The target was acylphosphatase.

Target sequence: MSKLRAHMIVSGVVQGVGFRYTTQVKAKELGITGWVKNLPDGTVEIEAEAETIKLYRFIDLIKAGPRKFIQVDHVDLKTFEDLKGYDSFEIIH

Starting antibody Fv, with heavy chain (HC) and light chain (LC) each numbered sequentially: VH: EVQLVQSGAEVKKPGASVKVSCKASGYTFTDFTMYWVRQAPGQGLEWIGEIPILLSVKNFNEKFKSRATLTVDTSTSTAYLELSSLRSEDTAVYYCARLLARSYWGQGTLVTVSS VL: DIQMTQSPSSLSASVGDRVTITCKASQNVGTWLAWFQQKPGKAPKGLIYSADNLESGVPSRFSGSGSGTDFTLTISSLQPEDFATYYCQQYYSAPLTFGQGTKVEIK

Predicted structure:
């Protein structure tokens, strides 16, 4: 199964609600590598690399909201075949 | 309102093929993976496979890989499962589903395989 | 393959009872576990995702807990509409697998 890189901008009630921590935990459980960070406009930016099926499992969870009190209104998703080669999943600032 | 509406019941003979359709509405069809699950009479649930809608990549339960085909038509927001070389043990209700978080299931399609 | 084993296979309980169903995975699945409810002749309905997150529209009497290999679905005060079969499902790795089901009968 080939790998992809996903780039996501996540809108909603997604800052100050544990979204970045929850995202990191879920990513590490599935072996997703990349990063997550808050943006000044209140959105969250994610980069994620994995085998395609696991990546879309992760993306589906992000789109639906990874915890019941985190409200995700929209995900602007782009996928890329060029990999950055991340080796962990980190919260960055 | 999210809905997954499946095609009607089918009666097939051993060796035939069946193609079950699943029309999605109420959400952006291409945003989520479509899953296929079956349930034989009186039995539990069995995963058949999954297809992320925008990809040509599919993931199958190895048990079905040689006989199952998953396709989509994004212009009609419809997913399809085709199962070939049917046997009597393939008699089951076949479901399409959007799973993981906000899950939704089709109403099911009974496929009966008998001689 | 990851086997999912539910306990008990069936139970009978009264309205208002606290009901606990367990699910054991043969391998660590983290929190990539869901619970479904199914009534006779109907499609399954999602209850819990990611082990402990209640799906939208599901009554708050349902809750999930656990991680790794041991998971629990709890119904805090059983209602007449909760008569159903309950399934756990791991979605950590393929093949995605379901528990064998737990039938809850209202006494």
């Amino acid at each position: 199964m080939s790998k992809l890189r996903a780039h996501m901008i996540v809108s909603g009630v997604v800052q100050g609600v544990g979204f970045r921590y929850t995202t990191q935990v879920k990513a590490k459980e599935l072996g997703i590598t990349g990063w997550v960070k808050n943006l000044p406009d209140g959105t969250v930016e994610i980069e994620a690399e994995a085998e395609t099926i696991k990546l879309y499992r992760f993306i589906d969870l992000i789109k639906a909201g990874p915890r019941k009190f985190i409200q995700v209104d929209h995900v602007d998703l782009k996928t890329f075949e060029d990999l950055k080669g991340y080796d962990s999943f980190e919260i960055i600032h | 309102e999210v809905q997954l509406v499946q095609s009607g019941a089918e009666v097939k003979k051993p060796g035939a093929s069946v193609k079950v359709s699943c029309k999605a509405s109420g959400y952006t069809f291409t945003d989520f993976t479509m899953y296929w699950v079956r349930q034989a009479p009186g039995q539990g649930l069995e995963w058949i496979g999954e297809i992320p809608i925008l990809l040509s990549v599919k993931n199958f339960n190895e048990k079905f890989k040689s006989r199952a085909t998953l396709t989509v038509d994004t212009s009609t927001s419809t997913a399809y499962l085709e199962l070939s070389s049917l046997r009597s043990e393939d008699t089951a209700v076949y479901y399409c589903a959007r799973l993981l978080a906000r899950s939704y299931w089709g109403q099911g399609t009974l496929v009966t395989v008998s001689s | 393959d990851i086997q999912m084993t539910q306990s008990p296979s069936s139970l009978s309980a009264s309205v208002g009872d606290r009901v606990t169903i367990t699910c054991k995975a043969s391998q660590n699945v983290g929190t990539w576990l869901a619970w479904f409810q199914q009534k006779p002749g109907k499609a399954p309905k999602g209850l819990i995702y990611s082990a402990d997150n209640l799906e939208s529209g599901v009554p708050s009497r349902f809750s999930g807990s656990g991680s790794g290999t041991d998971f629990t679905l709890t119904i805090s005060s059983l209602q007449p509409e909760d008569f159903a079969t309950y399934y756990c499902q791991q979605y950590y790795s393929a093949p995605l697998t379901f528990g064998q089901g737990t039938k809850v009968e209202i006494k």

Every structure and binding change here came from a computer model assessing predicted interfaces, and none was measured.

## Candidate 1

We begin with LC tryptophan 32 to arginine plus LC asparagine 53 to glutamate: a drop, predicted to bind far worse. The model could not place this variant reliably. LC Trp32 had lain against the target's Lys26, Glu29, Leu30 and Leu61, while LC Asn53 had hydrogen-bonded to the target's Lys68 backbone. Losing the broad ring was a plausible cause, though neither mutation was tested alone.

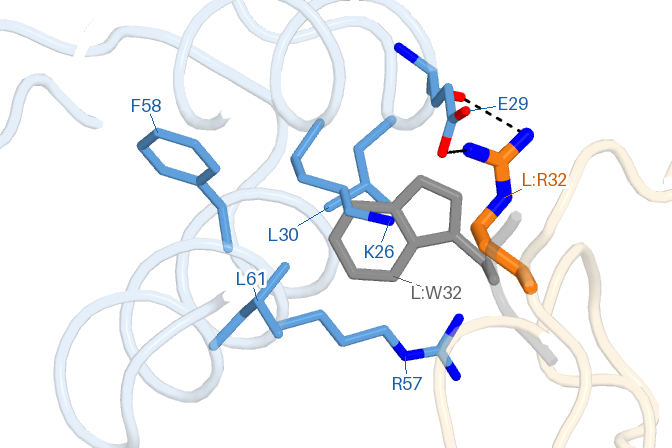
LC tryptophan 32 to arginine near target Lys26, Glu29, Leu30 and Leu61, with the old side chain gray, the new orange and target residues blue. These views use one predicted model apiece and draw its polar contacts as dashes; the text follows the consensus of the predictions, so the two can differ.

## Candidate 2

With HC phenylalanine 32 to alanine and HC threonine 33 to arginine, predicted affinity stayed about level with the working design. Alanine gave up the ring's contact with target Asp60 and Lys63. Arginine traded threonine's hydrogen bonds to target Asp60 for a salt bridge, but sat near the target's similarly charged Arg57. Gains and losses may have cancelled, and neither mutation was kept.

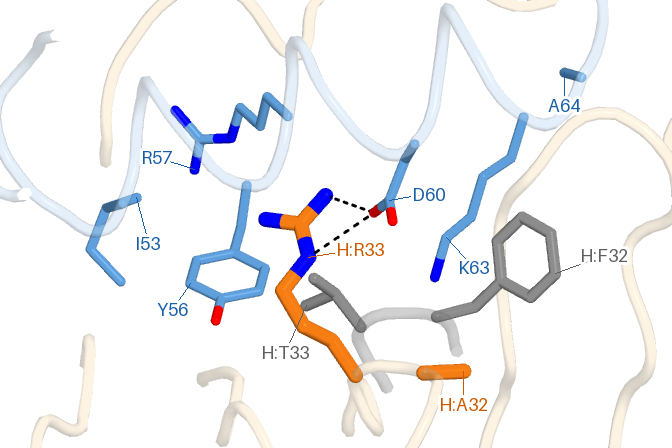
HC phenylalanine 32 to alanine and threonine 33 to arginine near target Arg57, Asp60 and Lys63.

## Candidate 3

In silico, LC serine 93 to tyrosine left affinity essentially unaltered. Both side chains only grazed target Arg57, so the added ring apparently found little to hold. Serine stayed.

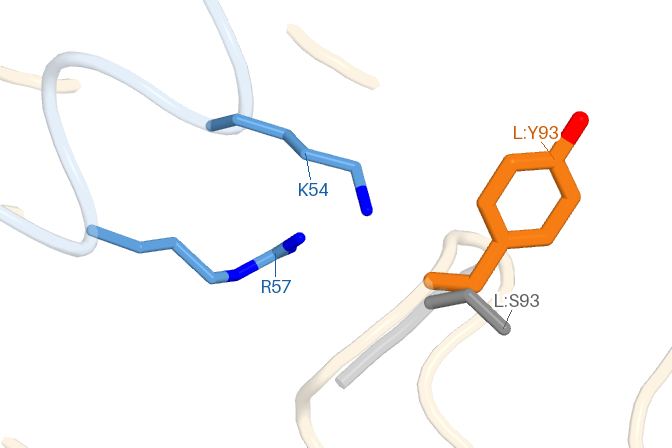
LC serine 93 to tyrosine near target Lys54 and Arg57.

## Candidate 4

Swapping HC threonine 33 to lysine and LC tyrosine 49 to leucine left a much weaker predicted binder. No dependable complex emerged. The threonine had hydrogen-bonded to target Asp60, and the tyrosine had touched target Leu61 and bonded to the Gly65 backbone. Since HC 33 had tolerated arginine earlier, positive charge alone seemed an insufficient explanation.

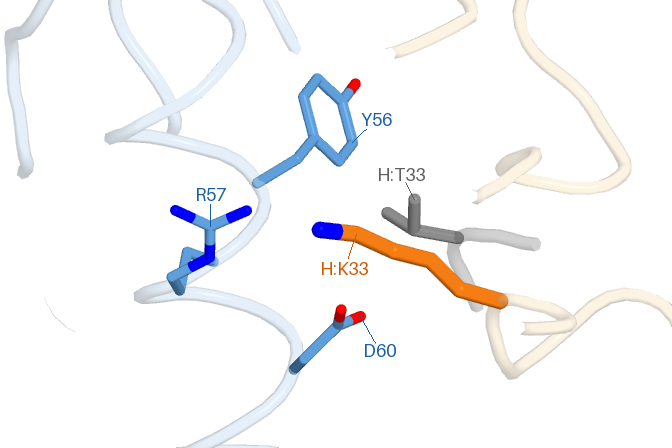
HC threonine 33 to lysine near target Tyr56, Arg57 and Asp60.

## Candidate 5

Next came HC phenylalanine 32 to tyrosine, lysine 58 to serine and alanine 101 to proline, with LC glycine 30 to alanine, a set that seemed binding-neutral in the model. HC Pro101 settled against target Ala64 and LC Ala30 against target Glu29, while HC Ser58 remained peripheral. HC Tyr32, however, only brushed target Asp60, and the salt bridge from HC Asp31 to target Lys63 disappeared. The working design stood.

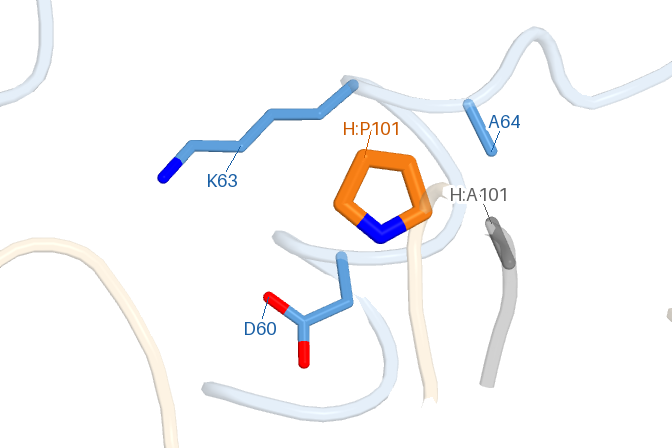
HC alanine 101 to proline near target Asp60, Lys63 and Ala64, with the old binder overlaid on the new pose.

## Candidate 6

The variant combining HC asparagine 59 to aspartate with LC serine 50 to proline, tyrosine 91 to phenylalanine and leucine 96 to glutamate was a drop, predicted to bind worse. LC Glu96 gained a salt bridge to target Arg57, LC Phe91 made a backbone hydrogen bond to it, and HC Asp59 still touched target Ile53. But proline lacked serine's hydroxyl, and losing that bond to target Lys26 may have helped outweigh the gains.

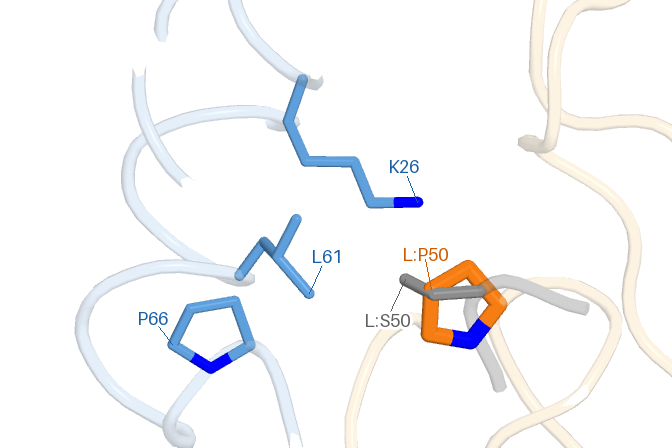
LC serine 50 to proline near target Lys26, Leu61 and Pro66.

## Candidate 7

For LC threonine 31 to asparagine, computed affinity fell. Threonine had hydrogen-bonded to target Lys26 and Glu29, whereas asparagine hardly reached either. Both are polar, so the site apparently depended on the precise placement of threonine's hydroxyl.

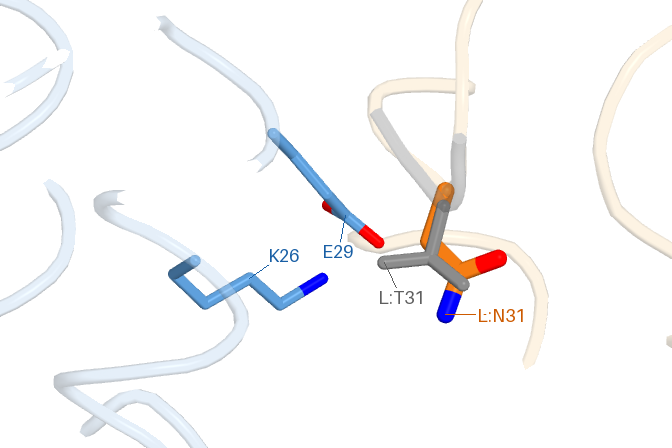
LC threonine 31 to asparagine near target Lys26 and Glu29.

## Candidate 8

In silico, HC leucine 55 to phenylalanine with LC tyrosine 92 to phenylalanine raised affinity. The leucine, in CDR-H2, had touched target Thr52 and Tyr56. Its replacement kept Tyr56 and reached Leu4 and Thr79 on the target's strands, while LC Phe92 retained contact with target Leu30. Wider nonpolar coverage was a likely contributor, although the mutations were not separated. Both entered the working design.

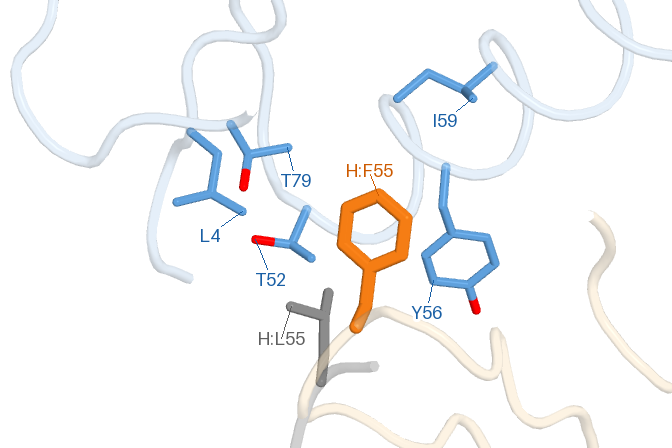
HC leucine 55 to phenylalanine near target Leu4, Tyr56 and Thr79.

## Candidate 9

Changing HC proline 52 to alanine and leucine 54 to glutamate, plus LC asparagine 53 to aspartate and alanine 94 to isoleucine, gave a stronger predicted binder. HC Glu54 turned a glancing contact with target Lys63 into a salt bridge, and LC Asp53 added one to its neighbor, target Arg67. LC Ile94 reached target Ile53, while HC Ala52 stayed against target Tyr56. Matching charges and added nonpolar contact could both have helped. All four were carried forward.

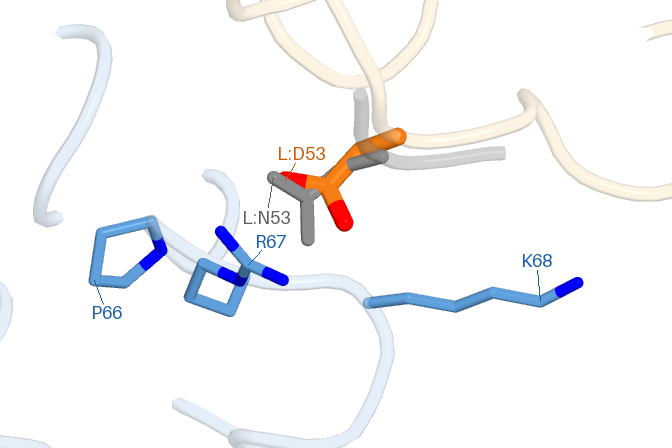
LC asparagine 53 to aspartate near target Pro66, Arg67 and Lys68.

## Candidate 10

HC threonine 33 to isoleucine with LC aspartate 52 to lysine seemed, in the model, to hurt binding badly. Isoleucine kept the backbone bond to target Asp60 but had no hydroxyl for the side-chain bond. Lysine abandoned the aspartate's salt bridge with target Arg67, offering a positive charge to a positive loop. Either loss could have mattered.

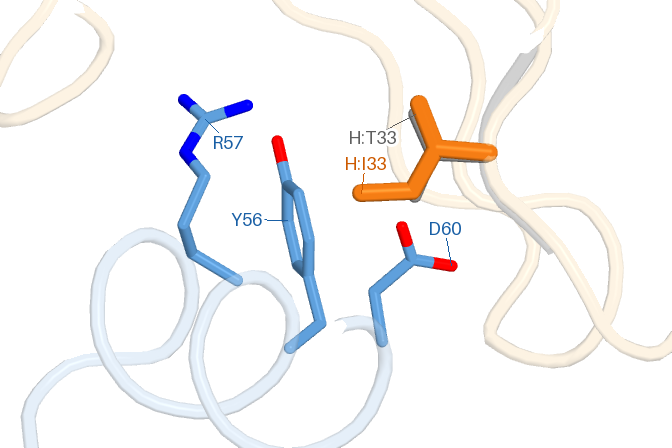
HC threonine 33 to isoleucine near target Tyr56, Arg57 and Asp60.

## Candidate 11

The HC valine 57 to leucine variant was a drop, with weaker binding predicted. Leucine kept valine's contact with target Thr52 and added Tyr56, so the contacts did not explain the decline.

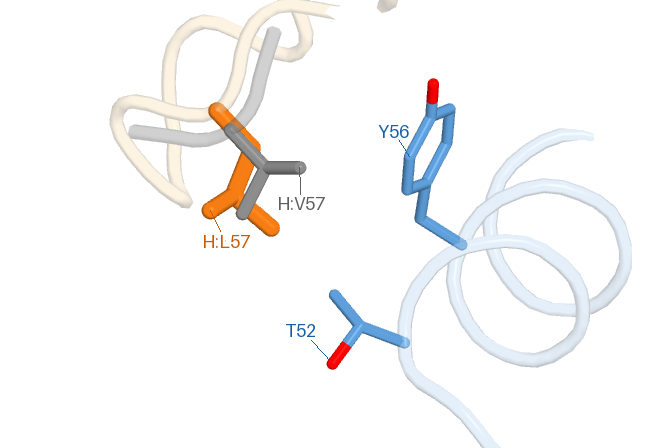
HC valine 57 to leucine near target Thr52 and Tyr56.

## Candidate 12

For LC phenylalanine 92 to glutamate, predicted affinity held roughly level. The phenylalanine had rested on target Leu30 and made a backbone bond to target Lys54, whereas glutamate formed a salt bridge with that lysine. This looked like an even trade, and phenylalanine remained.

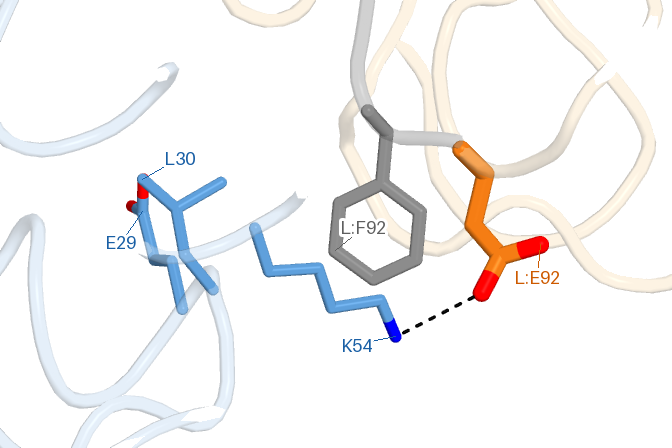
LC phenylalanine 92 to glutamate near target Glu29, Leu30 and Lys54.

## Candidate 13

In silico, HC asparagine 59 to phenylalanine lowered affinity. The ring kept target Ile53 and added Thr52, but forfeited the hydrogen bond to target Tyr56. HC Glu50 lost its bond to that tyrosine too, suggesting that the bulk disturbed a polar network.

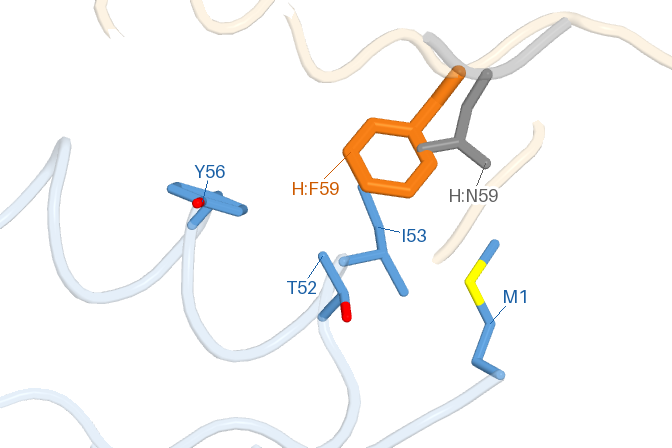
HC asparagine 59 to phenylalanine near target Thr52, Ile53 and Tyr56.

## Candidate 14

Swapping HC phenylalanine 55 to tyrosine and arginine 102 to glycine, with LC serine 93 to tyrosine and isoleucine 94 to leucine, left a far weaker predicted binder. HC Tyr55 held target Tyr56 and Leu77 but lost Ile59 and Thr79, perhaps because a hydroxyl suited that largely nonpolar patch poorly. HC Gly102 and LC Tyr93 lost already faint contacts, and LC Leu94 still met target Ile53. No single mutation could be blamed.

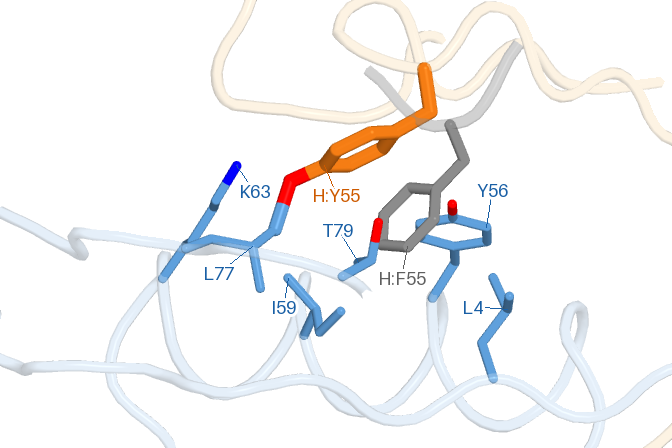
HC phenylalanine 55 to tyrosine near target Tyr56, Ile59, Leu77 and Thr79.

## Candidate 15

HC leucine 100 to glycine seemed to help modelled binding. This CDR-H3 leucine had pressed against target Asp60, and glycine made no lasting contact. Meanwhile HC Phe32 closed onto target Asp60, and LC Tyr91 onto target Arg57. Removing a greasy side chain beside a charge may have let its neighbors seat better. Glycine joined the working design.

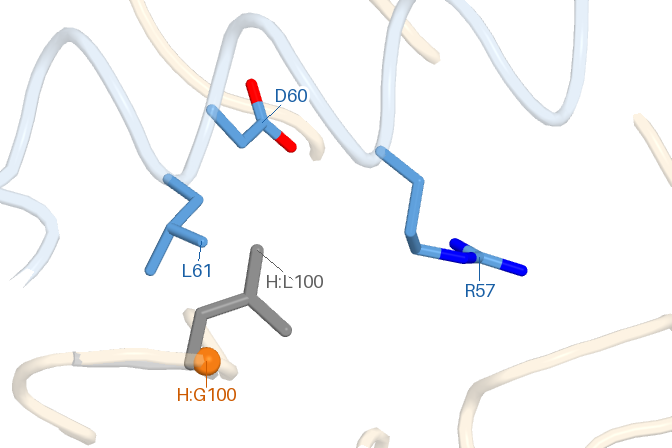
HC leucine 100 to glycine near target Arg57, Asp60 and Leu61.

## Candidate 16

The LC serine 50 to arginine variant was a drop, predicted to bind far worse. Serine's hydrogen bond to target Lys26 gave way to a bulky positive group beside that positive lysine, and LC Thr31 and Trp32 loosened their hold on target Glu29. Repulsion probably compounded the loss of the hydroxyl, which proline had also removed.

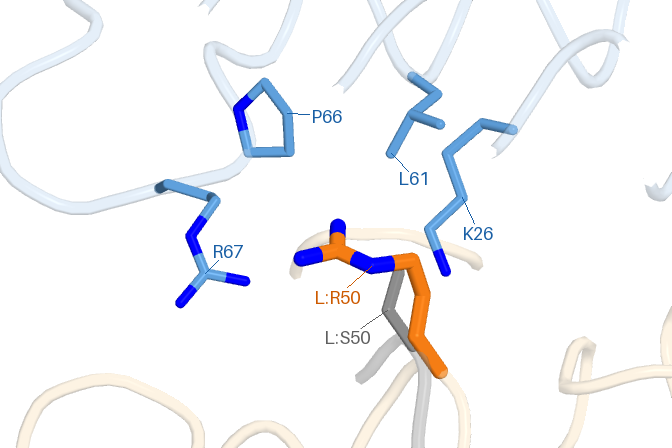
LC serine 50 to arginine near target Lys26 and Leu61.

## The overall design

Candidate 15 was the best, predicted to bind far better than the start, with a confidently modelled interface. It carried HC Ala52, Glu54, Phe55 and Gly100, and LC Asp53, Phe92 and Ile94.

Final sequence: VH: EVQLVQSGAEVKKPGASVKVSCKASGYTFTDFTMYWVRQAPGQGLEWIGEIAIEFSVKNFNEKFKSRATLTVDTSTSTAYLELSSLRSEDTAVYYCARLGARSYWGQGTLVTVSS VL: DIQMTQSPSSLSASVGDRVTITCKASQNVGTWLAWFQQKPGKAPKGLIYSADDLESGVPSRFSGSGSGTDFTLTISSLQPEDFATYYCQQYFSIPLTFGQGTKVEIK

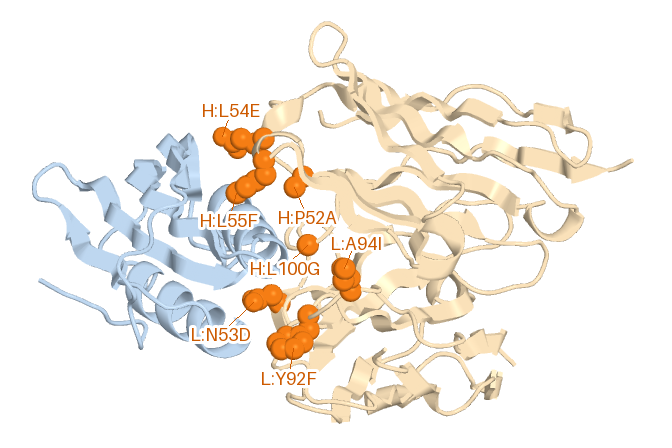
The final complex, with the target pale blue, the binder pale orange and side chains differing from the start as orange spheres.

So what did this target want? The predictions favored acidic side chains facing its positive residues: HC Asp31 and Glu54 at Lys63, HC Glu50 at Arg57, and LC Asp52 and Asp53 at Arg67. They favored small hydroxyls at LC 31 and 50 for the target's Lys26 and Glu29, with HC Thr33 bonding to its Asp60 and HC Asn59 to its Tyr56.

Nonpolar contact came from LC Trp32 over target Leu30 and Leu61, HC Phe55 across target Tyr56, Ile59 and Leu77, and LC Ile94 at target Ile53. HC 100 did better without a side chain, while LC 92 accepted either a ring or an acid.

The predictions argued against positive charge facing target Lys26 and possibly Arg67, against replacing LC Thr31 even with polar asparagine, and against extra bulk at HC 57 or 59.